Student: The target is a ubiquitin-like domain-containing protein from Bursaphelenchus: MKLLTPESLWNQQEHLEPTVKVPLYLRLPTDDIIRFSLFENQTIRPIYDVMTHQGLSLLDHKLLLQNPHCELEISRSTANMTLYELNIRPNEVIHVIRC

The starting nanobody, numbered sequentially like the target, is: QVQLQESGGGLVAAGGSLRLSCAASGNTYIIDIMGWYRQAPGKERELVASITNGGSTKYADSVKGRFTISRDNAKNTVYLAMASLKPEDTAVYYCAAGLLLESSRGPGLYIPPQYWGQGTQVTVSS

The predicted pose of the binder on its target:
Amino acid sequence: MKLLTPESLWNQQEHLEPTVKVPLYLRLPTDDIIRFSLFENQTIRPIYDVMTHQGLSLLDHKLLLQNPHCELEISRSTANMTLYELNIRPNEVIHVIRC
Amino acid sequence: QVQLQESGGGLVAAGGSLRLSCAASGNTYIIDIMGWYRQAPGKERELVASITNGGSTKYADSVKGRFTISRDNAKNTVYLAMASLKPEDTAVYYCAAGLLLESSRGPGLYIPPQYWGQGTQVTVSS
């Protein structure tokens, strides 16, 4: 298969070097907890996808991070930040809070 | 960031076979699980079969022994081989994929995947 085929280019663009797989907990406003894992070089957009999958409005919520404790606004620009850039640690509990 | 495209549906006589395909595109590197769900008219959507990146499979009791899920990681594609089809298998079949989510409400609590295809109709005539 040539490196420049659509399939090859797509795989190359999406082939991130394996990094640390980070387990995390997302605590919903109902106190339900959803556990899943993301790579540290991955953006946090999947966290927003999990929120909408659970029926939460992105416009009405924000995230509470632990290291350091801070509120993260939900936006297109923050969706592009990585776990590494946000210092999200393994088994961290990220809280979804209402605005 | 993940798009799913189903193909392979159609009309088939009872006892016949079909093979559904689902190609994933976008940020597929992060997908932990892929599978097939179906929804018959007036019924709730139900899991048919799923497969994890590690190759673990699950099947609904109603399809065990007749349906086989498989995957081609190089193509980010999953397949559902359906044999010995019955009129009761008539439904829209949806490909689904996403993170493997675990809920605090207990082990085995069903959480559907995050990304869904548009569905492909399978009609089994009597």
């Amino acid at each position: 298969m040539k490196l420049l085929t659509p399939e090859s280019l797509w795989n190359q663009q999406e082939h991130l070097e394996p990094t640390v797989k980070v387990p995390l907990y997302l605590r919903l406003p109902t106190d339900d907890i959803i556990r899943f894992s993301l790579f540290e070089n991955q953006t946090i957009r999947p966290i927003y996808d999990v929120m909408t999958h659970q029926g939460l409005s992105l416009l009405d919520h924000k995230l509470l991070l632990q290291n350091p404790h801070c509120e993260l606004e939900i936006s297109r620009s923050t969706a592009n930040m990585t776990l590494y850039e946000l210092n999200i640690r393994p088994n961290e509990v990220i809280h979804v809070i209402r605005c | 960031q993940v798009q799913l495209q189903e193909s392979g549906g159609g009309l088939v006589a009872a006892g016949g076979s079909l093979r559904l395909s689902c190609a994933a595109s976008g940020n597929t590197y992060i997908i932990d699980i892929m599978g097939w769900y179906r929804q018959a008219p007036g019924k709730e959507r139900e899991l048919v079969a799923s497969i994890t990146n590690g190759g673990s499979t699950k099947y609904a009791d109603s399809v065990k022994g007749r349906f086989t899920i498989s995957r081609d990681n190089a193509k980010n594609t999953v397949y559902l081989a359906m044999a010995s089809l019955k009129p009761e298998d008539t439904a829209v079949y949806y490909c689904a994929a996403g993170l493997l989510l675990e809920s605090s409400r207990g082990p085995g609590l069903y959480i559907p995947p995050q990304y869904w295809g548009q569905g492909t109709q399978v009609t089994v005539s009597s």

Tutor: All structures and binding effects here are predictions, not measurements, and may be mistaken.

Student: What does S103N+Y115S do to the starting nanobody?

Tutor: In the binder's CDR3, Ser103 grazes target Ile33 and Ile34, while Tyr115 rests against target Asp49 and hydrogen-bonds to it. The variant is predicted to bind worse, so the starting design remains the template. Asn103 stays peripheral, Ser115 makes no lasting contact, and the binder shifts, separating its Ser104 from target Ile33. Serine is probably too short to stand in for the tyrosine, though either mutation could contribute.

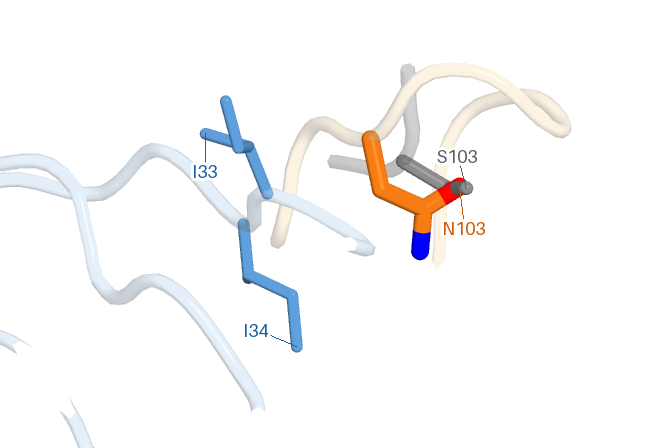
S103N is shown beside target Ile33 and Ile34, with the old side chain gray, the new one orange and target residues blue. The close-ups each come from a single predicted structure, whose polar contacts are dashed; the description keeps to bonds found in a majority of the models.

Student: What about G26R+D32N+E102R?

Tutor: In CDR1, Gly26 has no regular partner, while binder Asp32 forms a salt bridge with target Lys21. Glu102 in CDR3 holds target Arg35 through both a salt bridge and a backbone hydrogen bond. This combination is predicted to be strongly deleterious, and no reliable binding pose emerges. Removing both charge pairs and placing one arginine near another is a plausible cause.

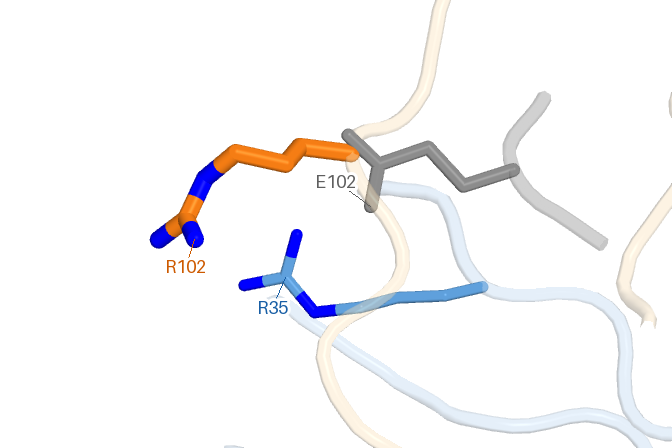
E102R is overlaid on the template's pose beside target Arg35.

Student: How does I30S+G108I+I111L fare?

Tutor: Ile30 in CDR1 leans on target Gln42. In CDR3, Gly108 makes no consistent contact, and Ile111 only brushes target Ile34, His53 and Gln54. The mutations are predicted to diminish binding sharply, leaving the binder's placement uncertain. Serine may give up packing, or the loop may need glycine's flexibility, but the contacts don't settle it.

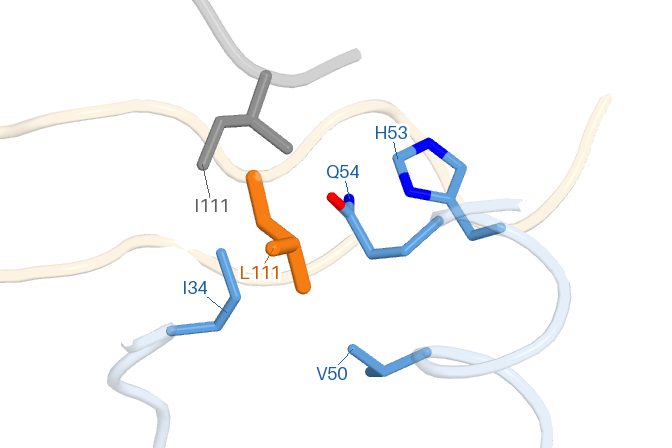
I111L is set on the template's pose near target Ile34, Val50, His53 and Gln54.

Student: And S104G+P113Y, both in CDR3?

Tutor: Ser104 lies against target Ile33 and hydrogen-bonds to its backbone through both main chain and side chain. The backbone of Pro113 accepts a hydrogen bond from target His53. This variant is predicted to bind far worse, with no dependable pose. Gaining a glycine and losing a proline could loosen the loop that presents those bonds.

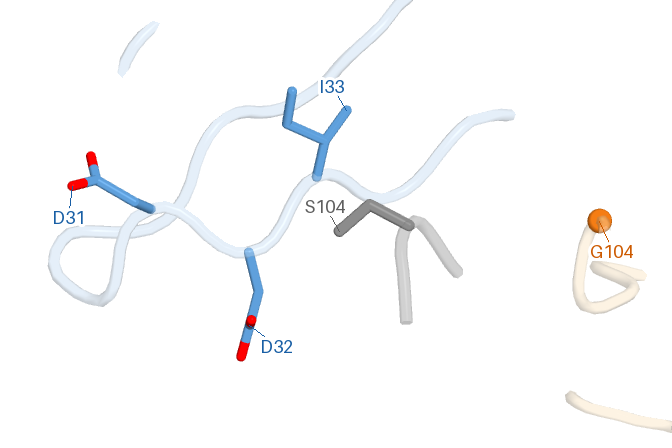
S104G is superimposed on the template's pose by target Asp31, Asp32 and Ile33.

Student: What happens with T28I+L101G+E102W?

Tutor: Thr28 in CDR1 has no stable contact, but Leu101 in CDR3 nestles against target Ile34, Phe36 and Val50, next to the pairing of binder Glu102 with target Arg35. The set is predicted to be highly deleterious. The complex is too uncertain to read, but glycine would leave that hydrophobic patch uncovered, and tryptophan cannot form a salt bridge.

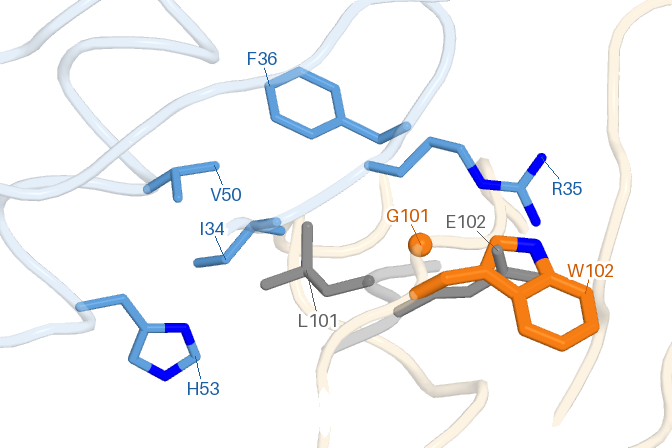
L101G+E102W appears with target Ile34, Arg35, Phe36, Val50 and His53.

Student: What is the prediction for N27S+Y115L?

Tutor: Asn27 in CDR1 just reaches target Glu14, and binder Tyr115 bonds to target Asp49. The pair is predicted to diminish binding greatly, and no clear pose results. Leucine lacks tyrosine's hydroxyl and reach. Both replacements of Tyr115 accompany losses, suggesting that it matters in this template, although neither occurs alone.

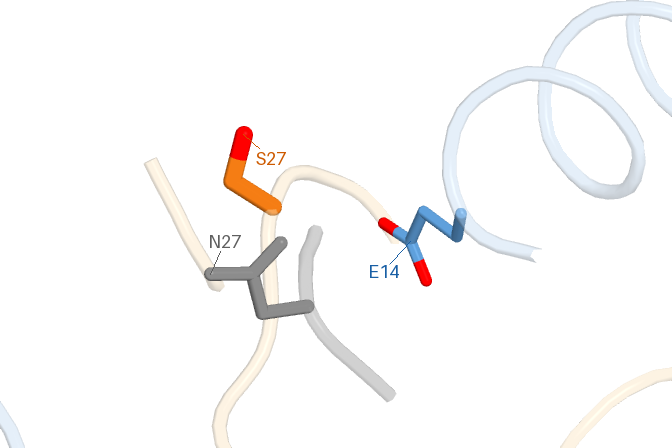
N27S is placed on the template's pose next to target Glu14.

Student: How about L101I+G108I?

Tutor: Binder Leu101 covers target Ile34, Phe36 and Val50, while Gly108 has no regular partner. The variant is predicted to bind much worse and lacks a trustworthy pose. Isoleucine is hydrophobic too, but branches closer to the backbone and may fit the patch poorly. Alternatively, G108I, shared with an earlier unfavorable variant, may strain the loop.

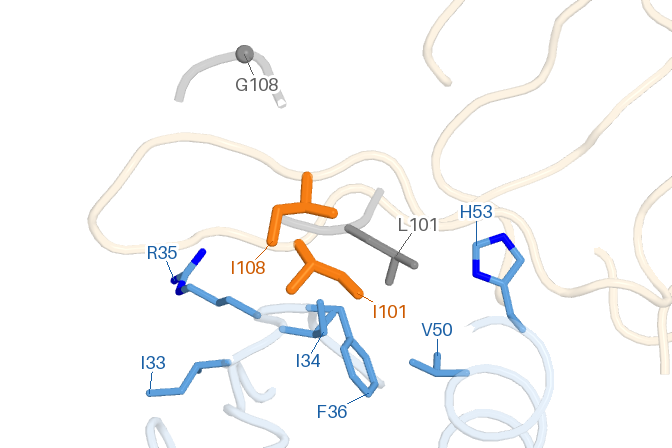
L101I+G108I is overlaid on the template's pose among target Ile33, Ile34, Arg35, Phe36, Val50 and His53.

Student: What does G26M+D32L do?

Tutor: Of these CDR1 residues, only Asp32 steadily engages the target, through Lys21. The mutations are predicted to be severely deleterious, with the binding geometry unresolved. Like asparagine earlier, leucine cannot balance the lysine's charge. Both variants also replace Gly26, however, so the lost salt bridge is only one candidate explanation.

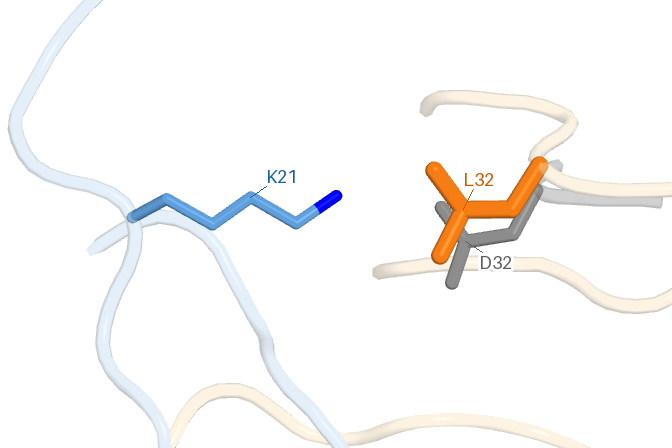
D32L is set on the template's pose beside target Lys21.

Student: And Y29I+I30T+R105H?

Tutor: In CDR1, Tyr29 touches target Phe39 and Ile30 touches target Gln42. Arg105 in CDR3 forms a salt bridge with the target's own Asp32. This variant is predicted to bind far worse and cannot be placed reliably. Losing an aromatic contact may hurt, as may exchanging arginine for a shorter, mostly uncharged histidine.

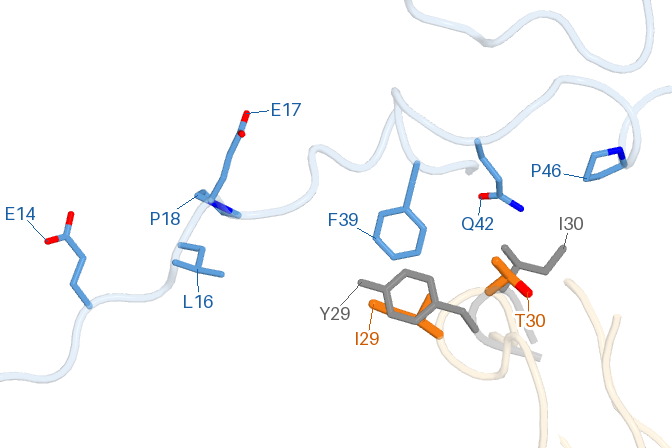
Y29I+I30T is shown with target Glu14, Leu16, Glu17, Pro18, Phe39, Gln42 and Pro46.

Student: What comes of G26V+E102F+P112T?

Tutor: Binder Gly26 lacks a steady partner, Glu102 pairs with target Arg35, and the backbone of Pro112 in CDR3 hydrogen-bonds to target His53. Together the mutations are predicted to diminish binding heavily, yielding no convincing pose. Arginine, tryptophan and phenylalanine at 102 all remove the negative charge, a possible common cause, though each comes with other mutations.

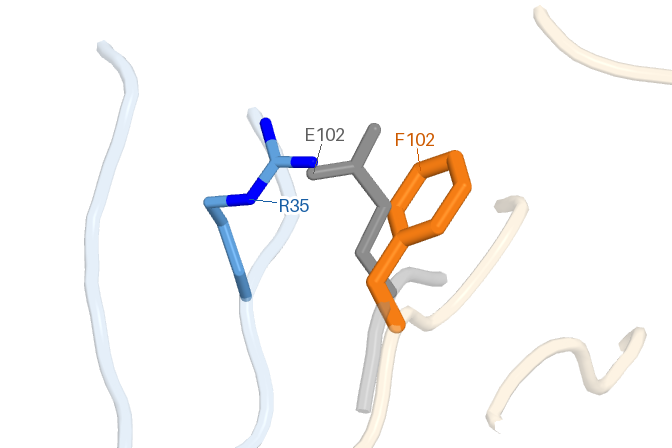
E102F is drawn beside target Arg35.

Student: How does T28S+Y29P compare with the template?

Tutor: Binder Thr28 makes no persistent contact, while Tyr29 meets target Phe39. The pair is predicted to be strongly deleterious, and the pose is uncertain. Proline removes the aromatic ring and restricts the backbone, which could distort CDR1.

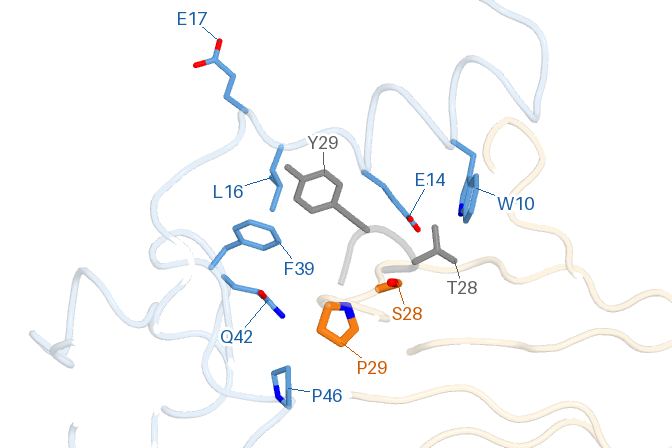
T28S+Y29P is superimposed on the template's pose near target residues including Leu16, Glu17 and Phe39.

Student: What about T28Y+S104W?

Tutor: Thr28 has no contact to lose, whereas binder Ser104 bonds to the backbone of target Ile33. The variant is predicted to bind much worse, so the template is still the starting design. With no credible pose, I can only suggest that tryptophan is too bulky beside that target strand, or that tyrosine disturbs CDR1.

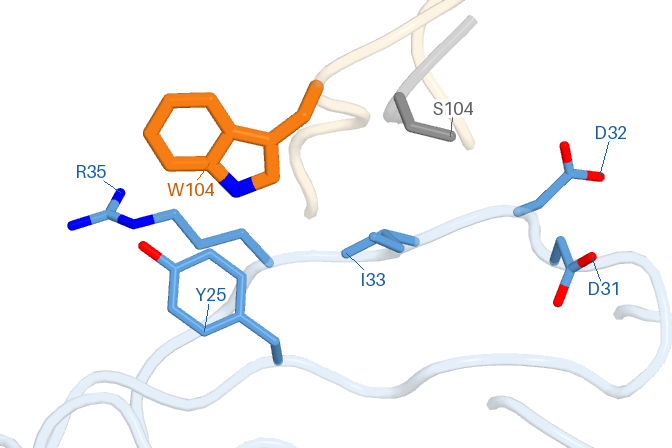
S104W appears with target Tyr25, Asp31, Asp32, Ile33 and Arg35.

Student: And S103P+S104I?

Tutor: Binder Ser103 skims target Ile33 and Ile34, and Ser104 has its packing and hydrogen bonds with Ile33. This pair is predicted to boost binding, and the variant becomes the template.

Ile104 gives up the hydroxyl's hydrogen bond but keeps the backbone one, and it presses against target Tyr25 as well as Ile33. Pro103 remains marginal. As the pose shifts, binder Leu99 reaches target Pro46, while binder Arg105 loses its salt bridge, touches target Asp31 and approaches the like-charged target Arg27. Added hydrophobic packing and a loop stiffened by proline may outweigh those costs.

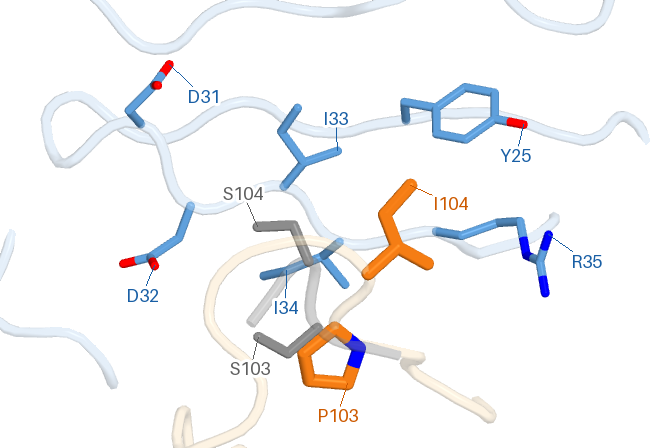
S103P+S104I is shown with target Tyr25 and the stretch from Asp31 to Arg35.

Student: What does I104S+L109P+P112L do to that template?

Tutor: Within CDR3, Ile104 contacts target Tyr25 and Ile33, Leu109 lies against target Asp32, Ile34 and Gln54, and Pro112 rests on target His53. The combination is predicted to be beneficial, and all three mutations carry forward alongside Pro103.

Ser104 regains its side-chain hydrogen bond but leaves Tyr25, and Pro109 has no lasting contact. Leu112 spreads across Asp49, Val50 and His53 on the target's helix. The pose moves again, and binder Tyr110 now meets His53 and hydrogen-bonds to Gln54. Leu99 loses Pro46, and Arg105 withdraws from Asp31 and Arg27. Fuller coverage of the helix and less charge repulsion may explain the gain, so serine itself need not be preferable at 104.

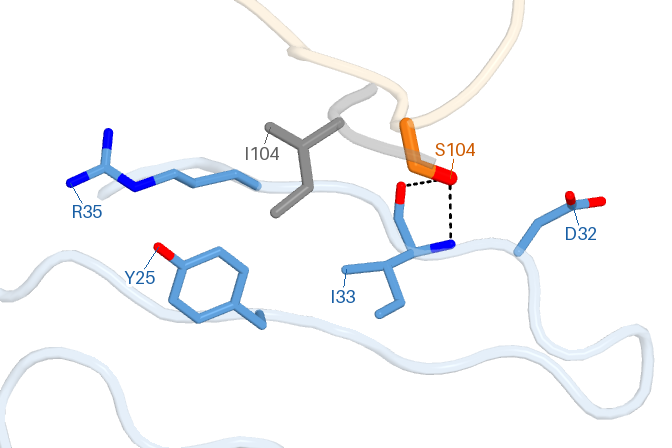
I104S is drawn with target Tyr25, Asp32, Ile33 and Arg35.

Student: How does Y29F+S104L fare?

Tutor: In this template, binder Tyr29 touches target Pro18 and Phe39, and Ser104 bonds to target Ile33. The variant is predicted to bind better and takes over as the template.

Phe29 keeps both partners and adds target Leu16 and Glu17, while nearby binder Asn27 gains hydrogen bonds to the backbone of target Glu14 and Leu16. Leu104 behaves as isoleucine does, fitting against Tyr25 and Ile33 with the backbone bond intact. Dropping tyrosine's hydroxyl may let CDR1 settle against the target's loop, but the two mutations' contributions cannot be separated.

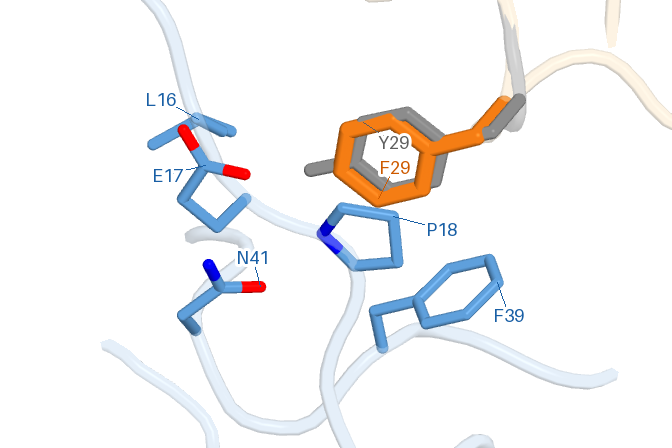
Y29F appears among target Leu16, Glu17, Pro18, Phe39 and Asn41.

Student: What happens with L99F+P103L+L112Y?

Tutor: In CDR3, Leu99 sits against target Phe36 and Leu38, Pro103 grazes target Ile33 and Ile34, and Leu112 covers target Asp49, Val50 and His53. The mutations are predicted to diminish binding sharply, so none is kept.

Phe99 touches target Pro46 in place of leucine's partners, and Leu103 meets target Asp32. Tyr112 retains Asp49 and His53 but misses Val50, and binder Tyr110 loses its packing with His53. The aromatic rings probably fit these sites less well than leucine, and losing proline may relax the loop.

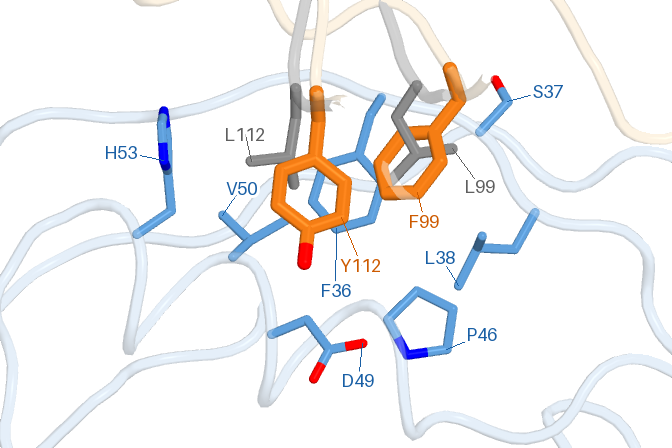
L99F+L112Y is shown with target Phe36, Ser37, Leu38, Pro46, Asp49, Val50 and His53.

Student: Which design comes out best overall?

Tutor: The one carrying Y29F+S103P+S104L+L109P+P112L, which is predicted to bind far better than the start and has a confidently modelled interface: QVQLQESGGGLVAAGGSLRLSCAASGNTFIIDIMGWYRQAPGKERELVASITNGGSTKYADSVKGRFTISRDNAKNTVYLAMASLKPEDTAVYYCAAGLLLEPLRGPGPYILPQYWGQGTQVTVSS

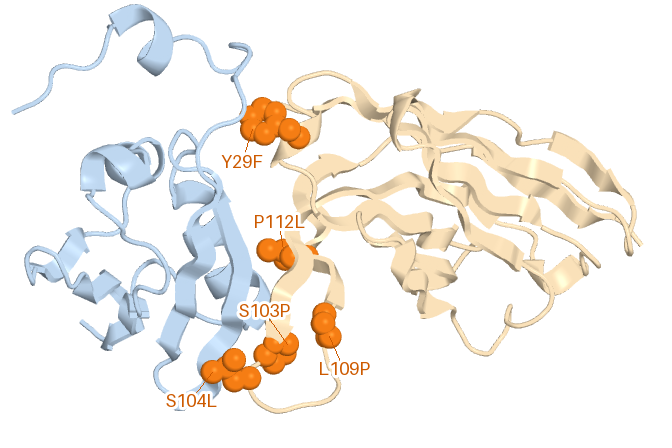
The whole final complex is shown with the target pale blue, the binder pale orange and side chains that differ from the start as orange spheres.

Student: So what does this target want from a binder?

Tutor: The predictions favor medium-sized aliphatic side chains along CDR3. Leu99 and Leu101 cover the target's hydrophobic surface of Ile34, Phe36, Leu38 and Val50, Leu104 meets target Tyr25 and Ile33, and Leu112 lies on the target's helix, where Tyr110 adds packing and a hydrogen bond. The backbones of binder residues 102 and 104 pair with the target strand at Arg35 and Ile33, perhaps steadied by Pro103.

In CDR1, they favor an aromatic Phe29 against target Pro18 and Phe39, Asn27 bonding to the target's loop backbone, Ile30 against target Gln42, and an acidic residue at 32 facing target Lys21. Glu102 in CDR3 also looks worth keeping beside target Arg35, although its salt bridge is absent from the final model.

They disfavor variants that remove those acids or the ring at 29, replace Leu101 or the glycines at 26 and 108, put glycine at 104, or bring aromatic bulk to 99, 104 or 112. Because every variant combines mutations, each single-position preference remains an inference.